Researcher: What surface of Arabidopsis thaliana monothiol glutaredoxin-S4 does this 67-residue minibinder cover?

The target is: MDKLQKMISEKSVVIFSKNSCCMSHTIKTLFIDFGVNPTIYELDEINRGKEIEQALAQLGCSPTVPVVFIGGQLVGGANQVMSLHLNRSLVPMLKRVGALWL

The starting binder is: SDAEPRPKIKIDRALKYFLRFERGRIKDVQRVINVIDEAAAEVRRAPIPEAMRRQAMEFLGIMRNYL

In silico complex, binder last:
Amino acid sequence: MDKLQKMISEKSVVIFSKNSCCMSHTIKTLFIDFGVNPTIYELDEINRGKEIEQALAQLGCSPTVPVVFIGGQLVGGANQVMSLHLNRSLVPMLKRVGALWL
Amino acid sequence: SDAEPRPKIKIDRALKYFLRFERGRIKDVQRVINVIDEAAAEVRRAPIPEAMRRQAMEFLGIMRNYL
């Protein structure tokens, strides 16, 4: 739990994903399009990925990747990020946490 | 071939076309709708887990409904 919380809080945009998930590529494309280079943990590549998945579930996260945190706060998956974008809320959020400057 | 990235590629193209439309780089909304519908057709046919299919179809639907 403390390890997961450190991972979530260390960078302004943190994504937990899997290389096997087609939507993980899509969410990366979206952030890069906005000029943000997110910190990405590929749970199917790291040794303790299963343990991190269990910790994410304890935080109330869906076990389905991708899971996105911005400024240490859970946003959700690709659908929630896209919805924030269409509501014009995503860019202000990214600026507030320092992921975008200007 | 079950790991073939065809739905991934089509979803990525749909997103890129949608974003270009939002920015005024593409004027023809029907062209964007067609690319989204092509991605949806690929997702429906792909040999992927049902949870992944639902997630992809929902994402495509968000873009299509916005247009």

Modeller: The binder's first and third helices cover two helical stretches of the target, Cys22 to Asp33 and Ala78 to Leu86, and neighbouring loops. All structures and binding effects here are computed, so experiments might show something different. Each variant is made from, and compared with, the incumbent, meaning the best design so far.

Researcher: What happens with aspartate 12 to tyrosine, leucine 19 to asparagine and phenylalanine 59 to serine?

Modeller: Predicted affinity decreases. Binder Phe59 lies against target Met23, Thr26, Ala78 and Met82; of these, serine keeps only Met23. Tyrosine trades hydrogen bonds with target His25 and Thr29 for one with Asp33, and asparagine leaves target Leu30 and Asp33 to bond with His85. Losing the ring's nonpolar cover plausibly hurts, but the mutations cannot be separated.

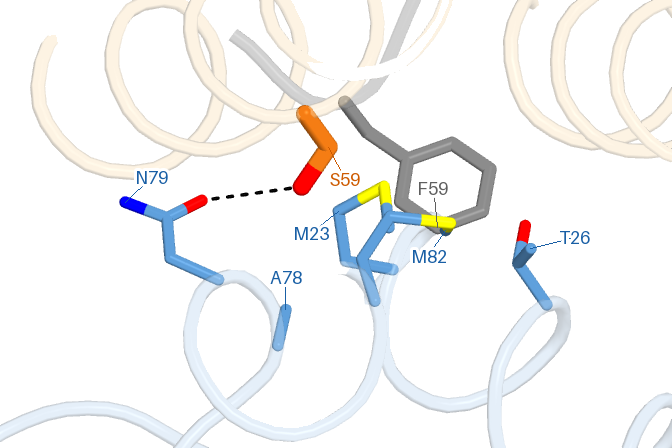
Phenylalanine 59 to serine near target Met23, Thr26 and Met82, with the old side chain gray, the new orange and target residues blue. Throughout, dashed lines are the polar contacts of just the one model drawn; the text counts only contacts that most of the models share.

Researcher: And glutamate 22 to glutamine with methionine 52 to histidine?

Modeller: Predicted affinity holds steady. Glutamine preserves the hydrogen bond to target His85, suggesting that no charge is needed there. Methionine rests on target Cys21 and Cys22, whereas histidine only grazes Cys21 and Thr64.

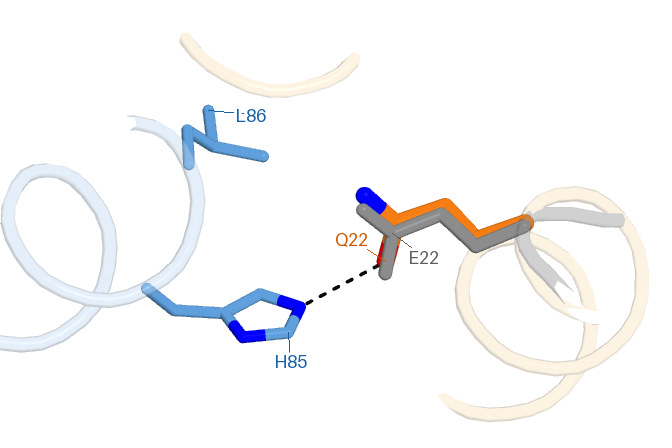
Glutamate 22 to glutamine, beside target His85 and Leu86.

Researcher: What about glutamine 55 to tyrosine and alanine 56 to tyrosine?

Modeller: The pair decreases predicted affinity. Binder position 55 switches its hydrogen bond from the target backbone at Val65 to that at Ala78. Where alanine just reaches target Met23, the second tyrosine presses on Cys22 and Met23, and binder Met52 loses both target cysteines. Two large rings may crowd this area.

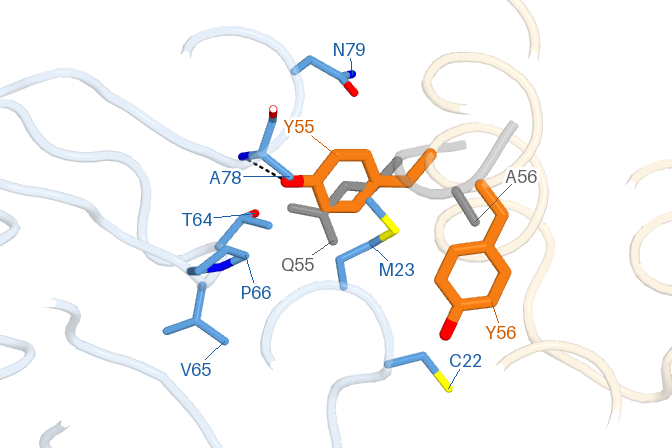
Glutamine 55 and alanine 56, each to tyrosine, near target Cys22, Met23, Val65 and Ala78.

Researcher: How do isoleucine 11 to arginine, phenylalanine 18 to valine and glutamate 58 to isoleucine fare?

Modeller: Predicted affinity decreases sharply. Binder Ile11 sits against target Thr26, which arginine merely skims. Valine loses the phenylalanine's contact with target Leu86, and the new isoleucine touches target Asn79 but cannot hydrogen-bond as glutamate does. Weakening separate parts of the interface together may explain the large drop.

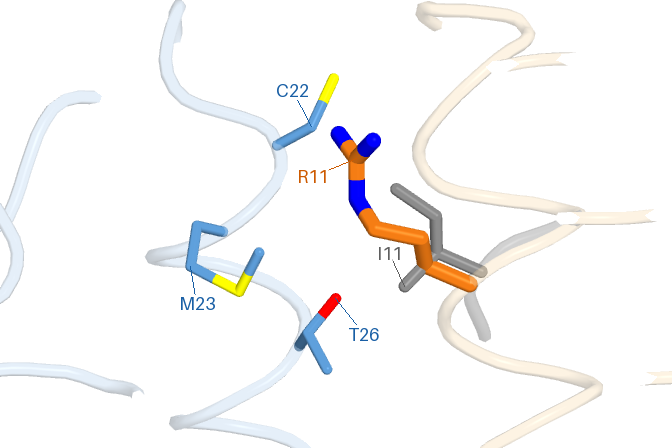
Isoleucine 11 to arginine, near target Cys22, Met23 and Thr26.

Researcher: What does isoleucine 11 to serine do alone?

Modeller: It leaves predicted affinity about the same. A hydrogen bond to target Thr26 replaces nonpolar contact with it. Threonine offers both a methyl and a hydroxyl, which may be why either partner suits it.

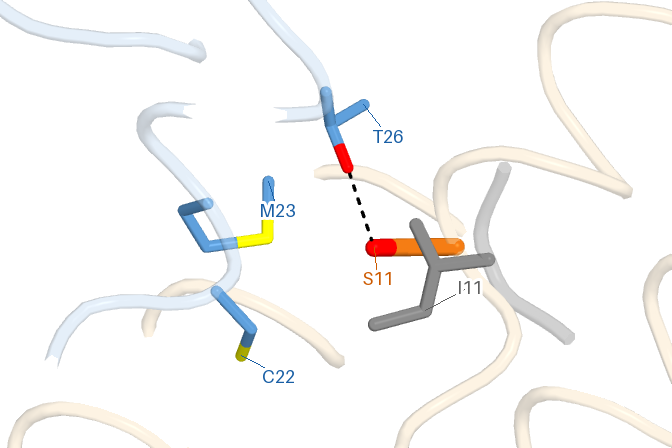
Isoleucine 11 to serine, with target Cys22, Met23 and Thr26.

Researcher: And leucine 15 to isoleucine?

Modeller: There is little change in predicted affinity. This first-helix side chain shifts from target Thr29 and Leu30 to Thr26 and Thr29. Binder Phe59 picks up target Leu30, so the nonpolar cover seems simply redistributed.

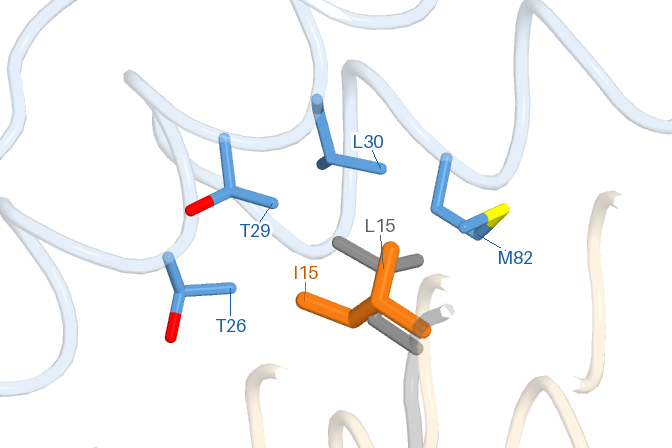
Leucine 15 to isoleucine, among target Thr26, Thr29 and Leu30.

Researcher: What comes of isoleucine 11 to valine with glutamate 22 to glutamine?

Modeller: Predicted affinity stays level. Valine, also branched and nonpolar, keeps the contact with target Thr26 and adds Met23. Glutamine again maintains the hydrogen bond to target His85.

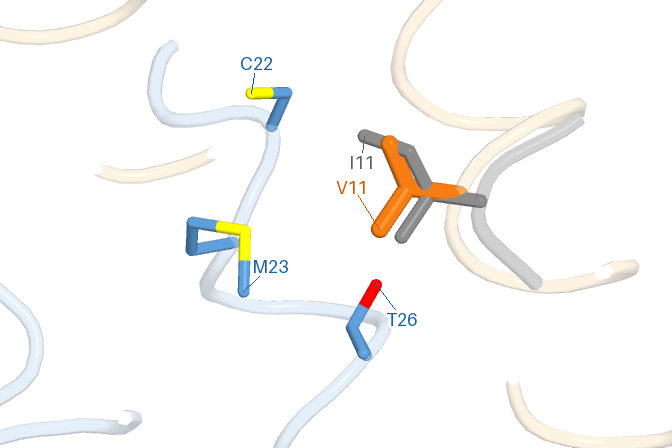
Isoleucine 11 to valine, beside target Met23 and Thr26.

Researcher: How about arginine 23 to alanine and methionine 52 to valine?

Modeller: This variant roughly matches the incumbent in predicted affinity. Alanine gives up the salt bridge to target Asp33, and valine loses methionine's close fit against the target cysteines. Neither interaction appears essential, perhaps in the salt bridge's case because water competes for the charges.

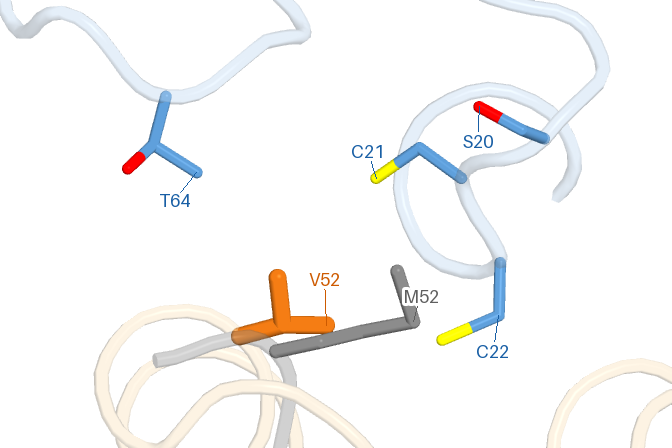
Methionine 52 to valine, near target Cys21, Cys22 and Thr64.

Researcher: And isoleucine 11 to threonine with phenylalanine 18 to isoleucine?

Modeller: Predicted affinity hardly moves. Threonine stays against target Thr26, adds a hydrogen bond to it and reaches Met23. At binder position 18, isoleucine loses target Leu86 and only brushes Met82. A gain may offset a loss, or both may be minor.

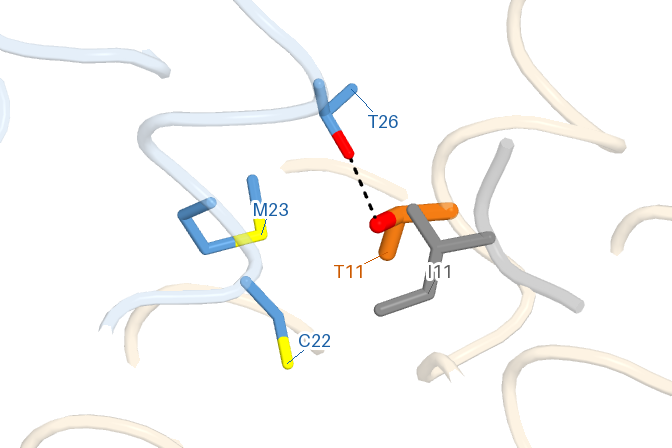
Isoleucine 11 to threonine, beside target Met23 and Thr26.

Researcher: What is the effect of leucine 19 to serine?

Modeller: Predicted affinity is essentially unchanged. Leucine leans on target Leu30 and Asp33, while serine scarcely reaches Asp33. Binder Asp12 also moves a hydrogen bond from target Thr29 to Thr26. The contacts do not explain why losing the leucine costs so little.

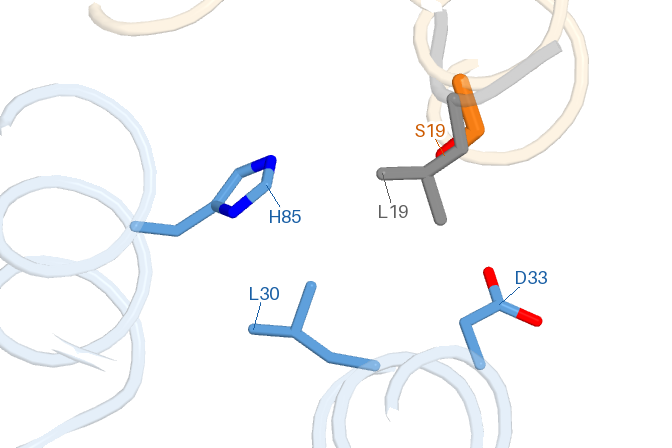
Leucine 19 to serine, near target Leu30, Asp33 and His85.

Researcher: What about lysine 8 to tyrosine and alanine 56 to tryptophan?

Modeller: Together they decrease predicted affinity. Tyrosine keeps lysine's target partners, Cys22 and His25. Tryptophan extends across target Met23 and Thr26, but binder Gln55 loses its hydrogen bond to the target's Val65 backbone. Bulk at position 56 may disturb its neighbour, though the tyrosine could contribute.

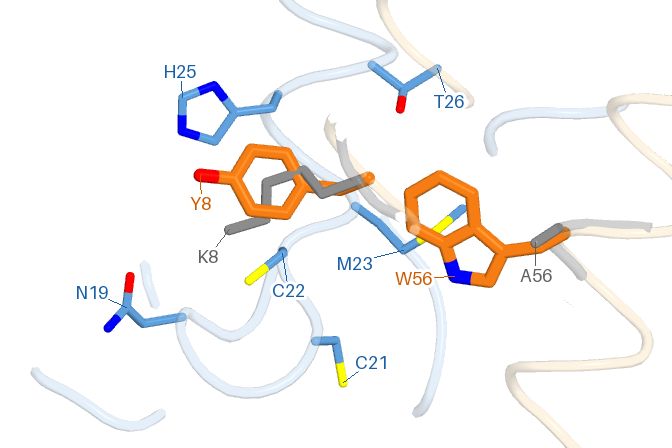
Lysine 8 to tyrosine and alanine 56 to tryptophan, around target Cys22, Met23, His25 and Thr26.

Researcher: How do lysine 8 to alanine, methionine 52 to aspartate and isoleucine 62 to leucine fare?

Modeller: Predicted affinity increases, and all three carry forward in a new incumbent. Leucine retains target Asn79 and adds Met82, a good nonpolar partner that its different branching may help it reach. Alanine keeps target Cys22 but not His25, and aspartate only grazes target Cys21 and Thr64. No single mutation can take the credit.

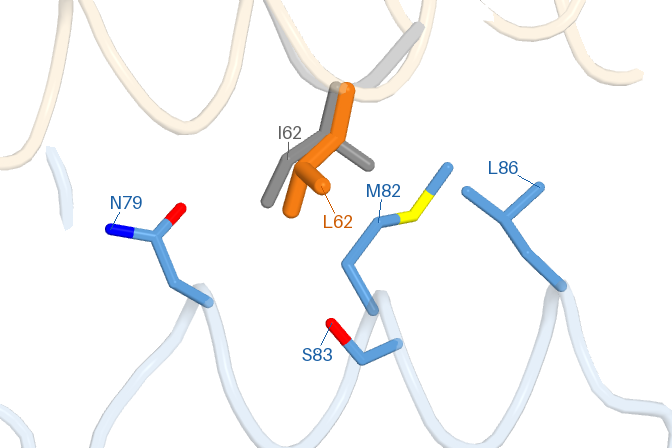
Isoleucine 62 to leucine, beside target Asn79 and Met82.

Researcher: And glutamate 4 to methionine?

Modeller: This increases predicted affinity, and the variant becomes the incumbent. Glutamate, in the binder's opening loop, has no lasting partner, whereas methionine lies against target His25. Binder Pro5 also settles onto target Cys22 and His25, and binder Pro7 onto Cys22. A flexible nonpolar side chain on the histidine ring probably helps draw this segment into the interface.

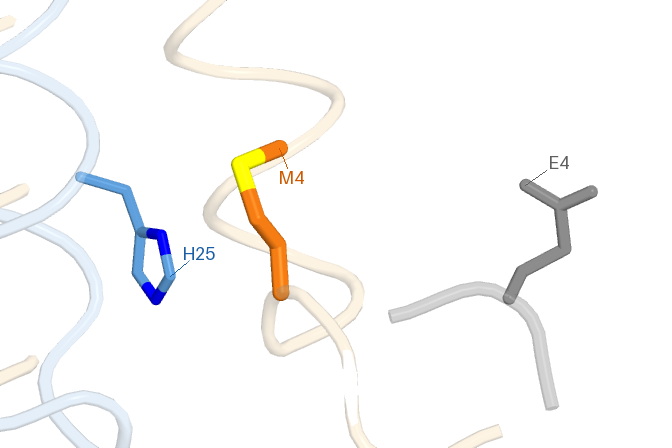
Glutamate 4 to methionine near target His25, with the old binder overlaid on the new pose.

Researcher: What happens with valine 29 to proline, alanine 56 to methionine and leucine 62 to isoleucine?

Modeller: A slight decrease in predicted affinity follows. Restoring isoleucine loses target Met82, while methionine adds target Cys22 to alanine's contact with Met23. Binder position 29 has no stable target contact with either residue, but proline could strain the second helix. Any of these might be responsible.

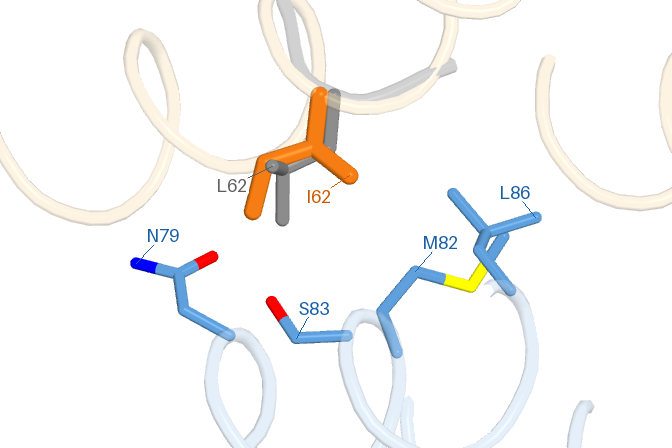
Leucine 62 to isoleucine, beside target Asn79 and Met82.

Researcher: How about aspartate 2 to arginine with isoleucine 11 to threonine?

Modeller: Predicted affinity remains similar, so the incumbent stays. Neither residue at binder position 2 holds onto the target. Threonine again hydrogen-bonds to target Thr26. Binder Ser1 gains target Asn19 and Glu45 as binder Pro5 and Pro7 leave target Cys22, possibly an even exchange.

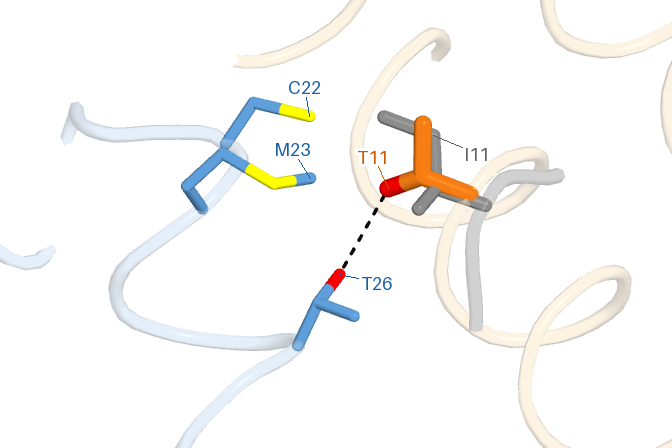
Isoleucine 11 to threonine, with target Cys22, Met23 and Thr26.

Researcher: And aspartate 2 to arginine with tyrosine 66 to histidine?

Modeller: Predicted affinity increases slightly, and both mutations are kept. Histidine rests on target Leu86 as tyrosine does, and arginine still finds no regular partner, so the contacts leave this gain unexplained.

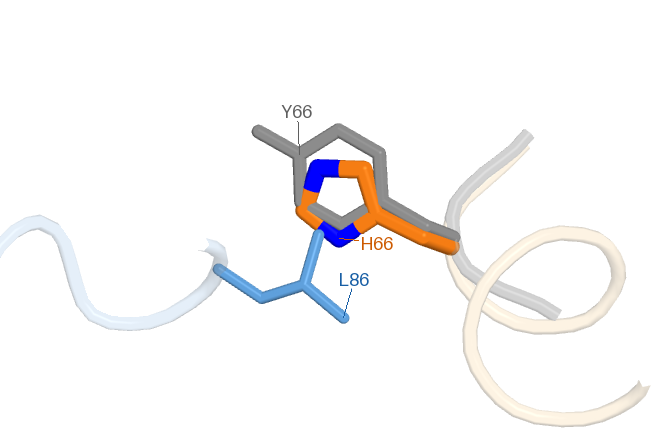
Tyrosine 66 to histidine, beside target Leu86.

Researcher: Which design is best overall?

Modeller: The one combining aspartate 2 to arginine, glutamate 4 to methionine, lysine 8 to alanine, methionine 52 to aspartate, isoleucine 62 to leucine and tyrosine 66 to histidine. Its predicted affinity is far above the start's, and its interface is modelled with confidence.

Its sequence is: SRAMPRPAIKIDRALKYFLRFERGRIKDVQRVINVIDEAAAEVRRAPIPEADRRQAMEFLGLMRNHL

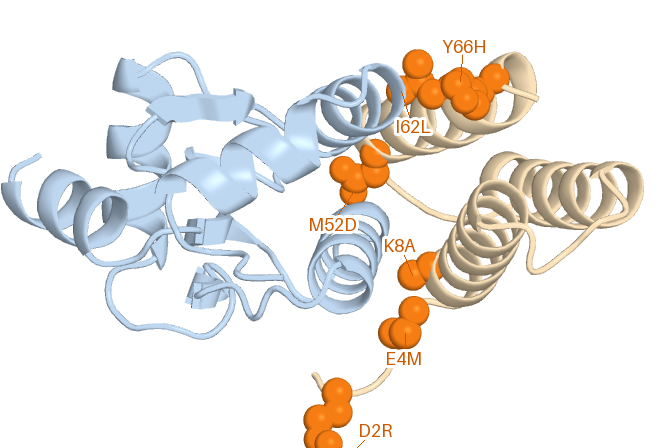
The final complex, with the target pale blue, the binder pale orange and side chains that differ from the start as orange spheres.

Researcher: What does this target want from a binder?

Modeller: The predictions favor nonpolar cover over both helical stretches: binder Phe59 across target Met23, Thr26, Ala78 and Met82, binder Leu62 on target Met82, and leucine or isoleucine at binder position 15 on target Thr29. Binder Met4 on target His25 is the one gain traced to a single mutation. The best design also keeps rings at binder positions 18 and 66 against target Leu86.

Around these, the favored designs hydrogen-bond from binder Gln55 to the target's Val65 backbone, from binder Glu58 to target Asn79, and from binder Asp12 to target Thr29. Binder position 22 accepts glutamate or glutamine, and position 11 takes isoleucine, valine, serine or threonine. Binder positions 19, 23 and 52 tolerate smaller residues.

The warnings are less certain because they come from combined mutations. The predictions favor keeping binder position 56 small, and avoiding arginine at 11, proline within the second helix, and loss of the aromatic ring at 59.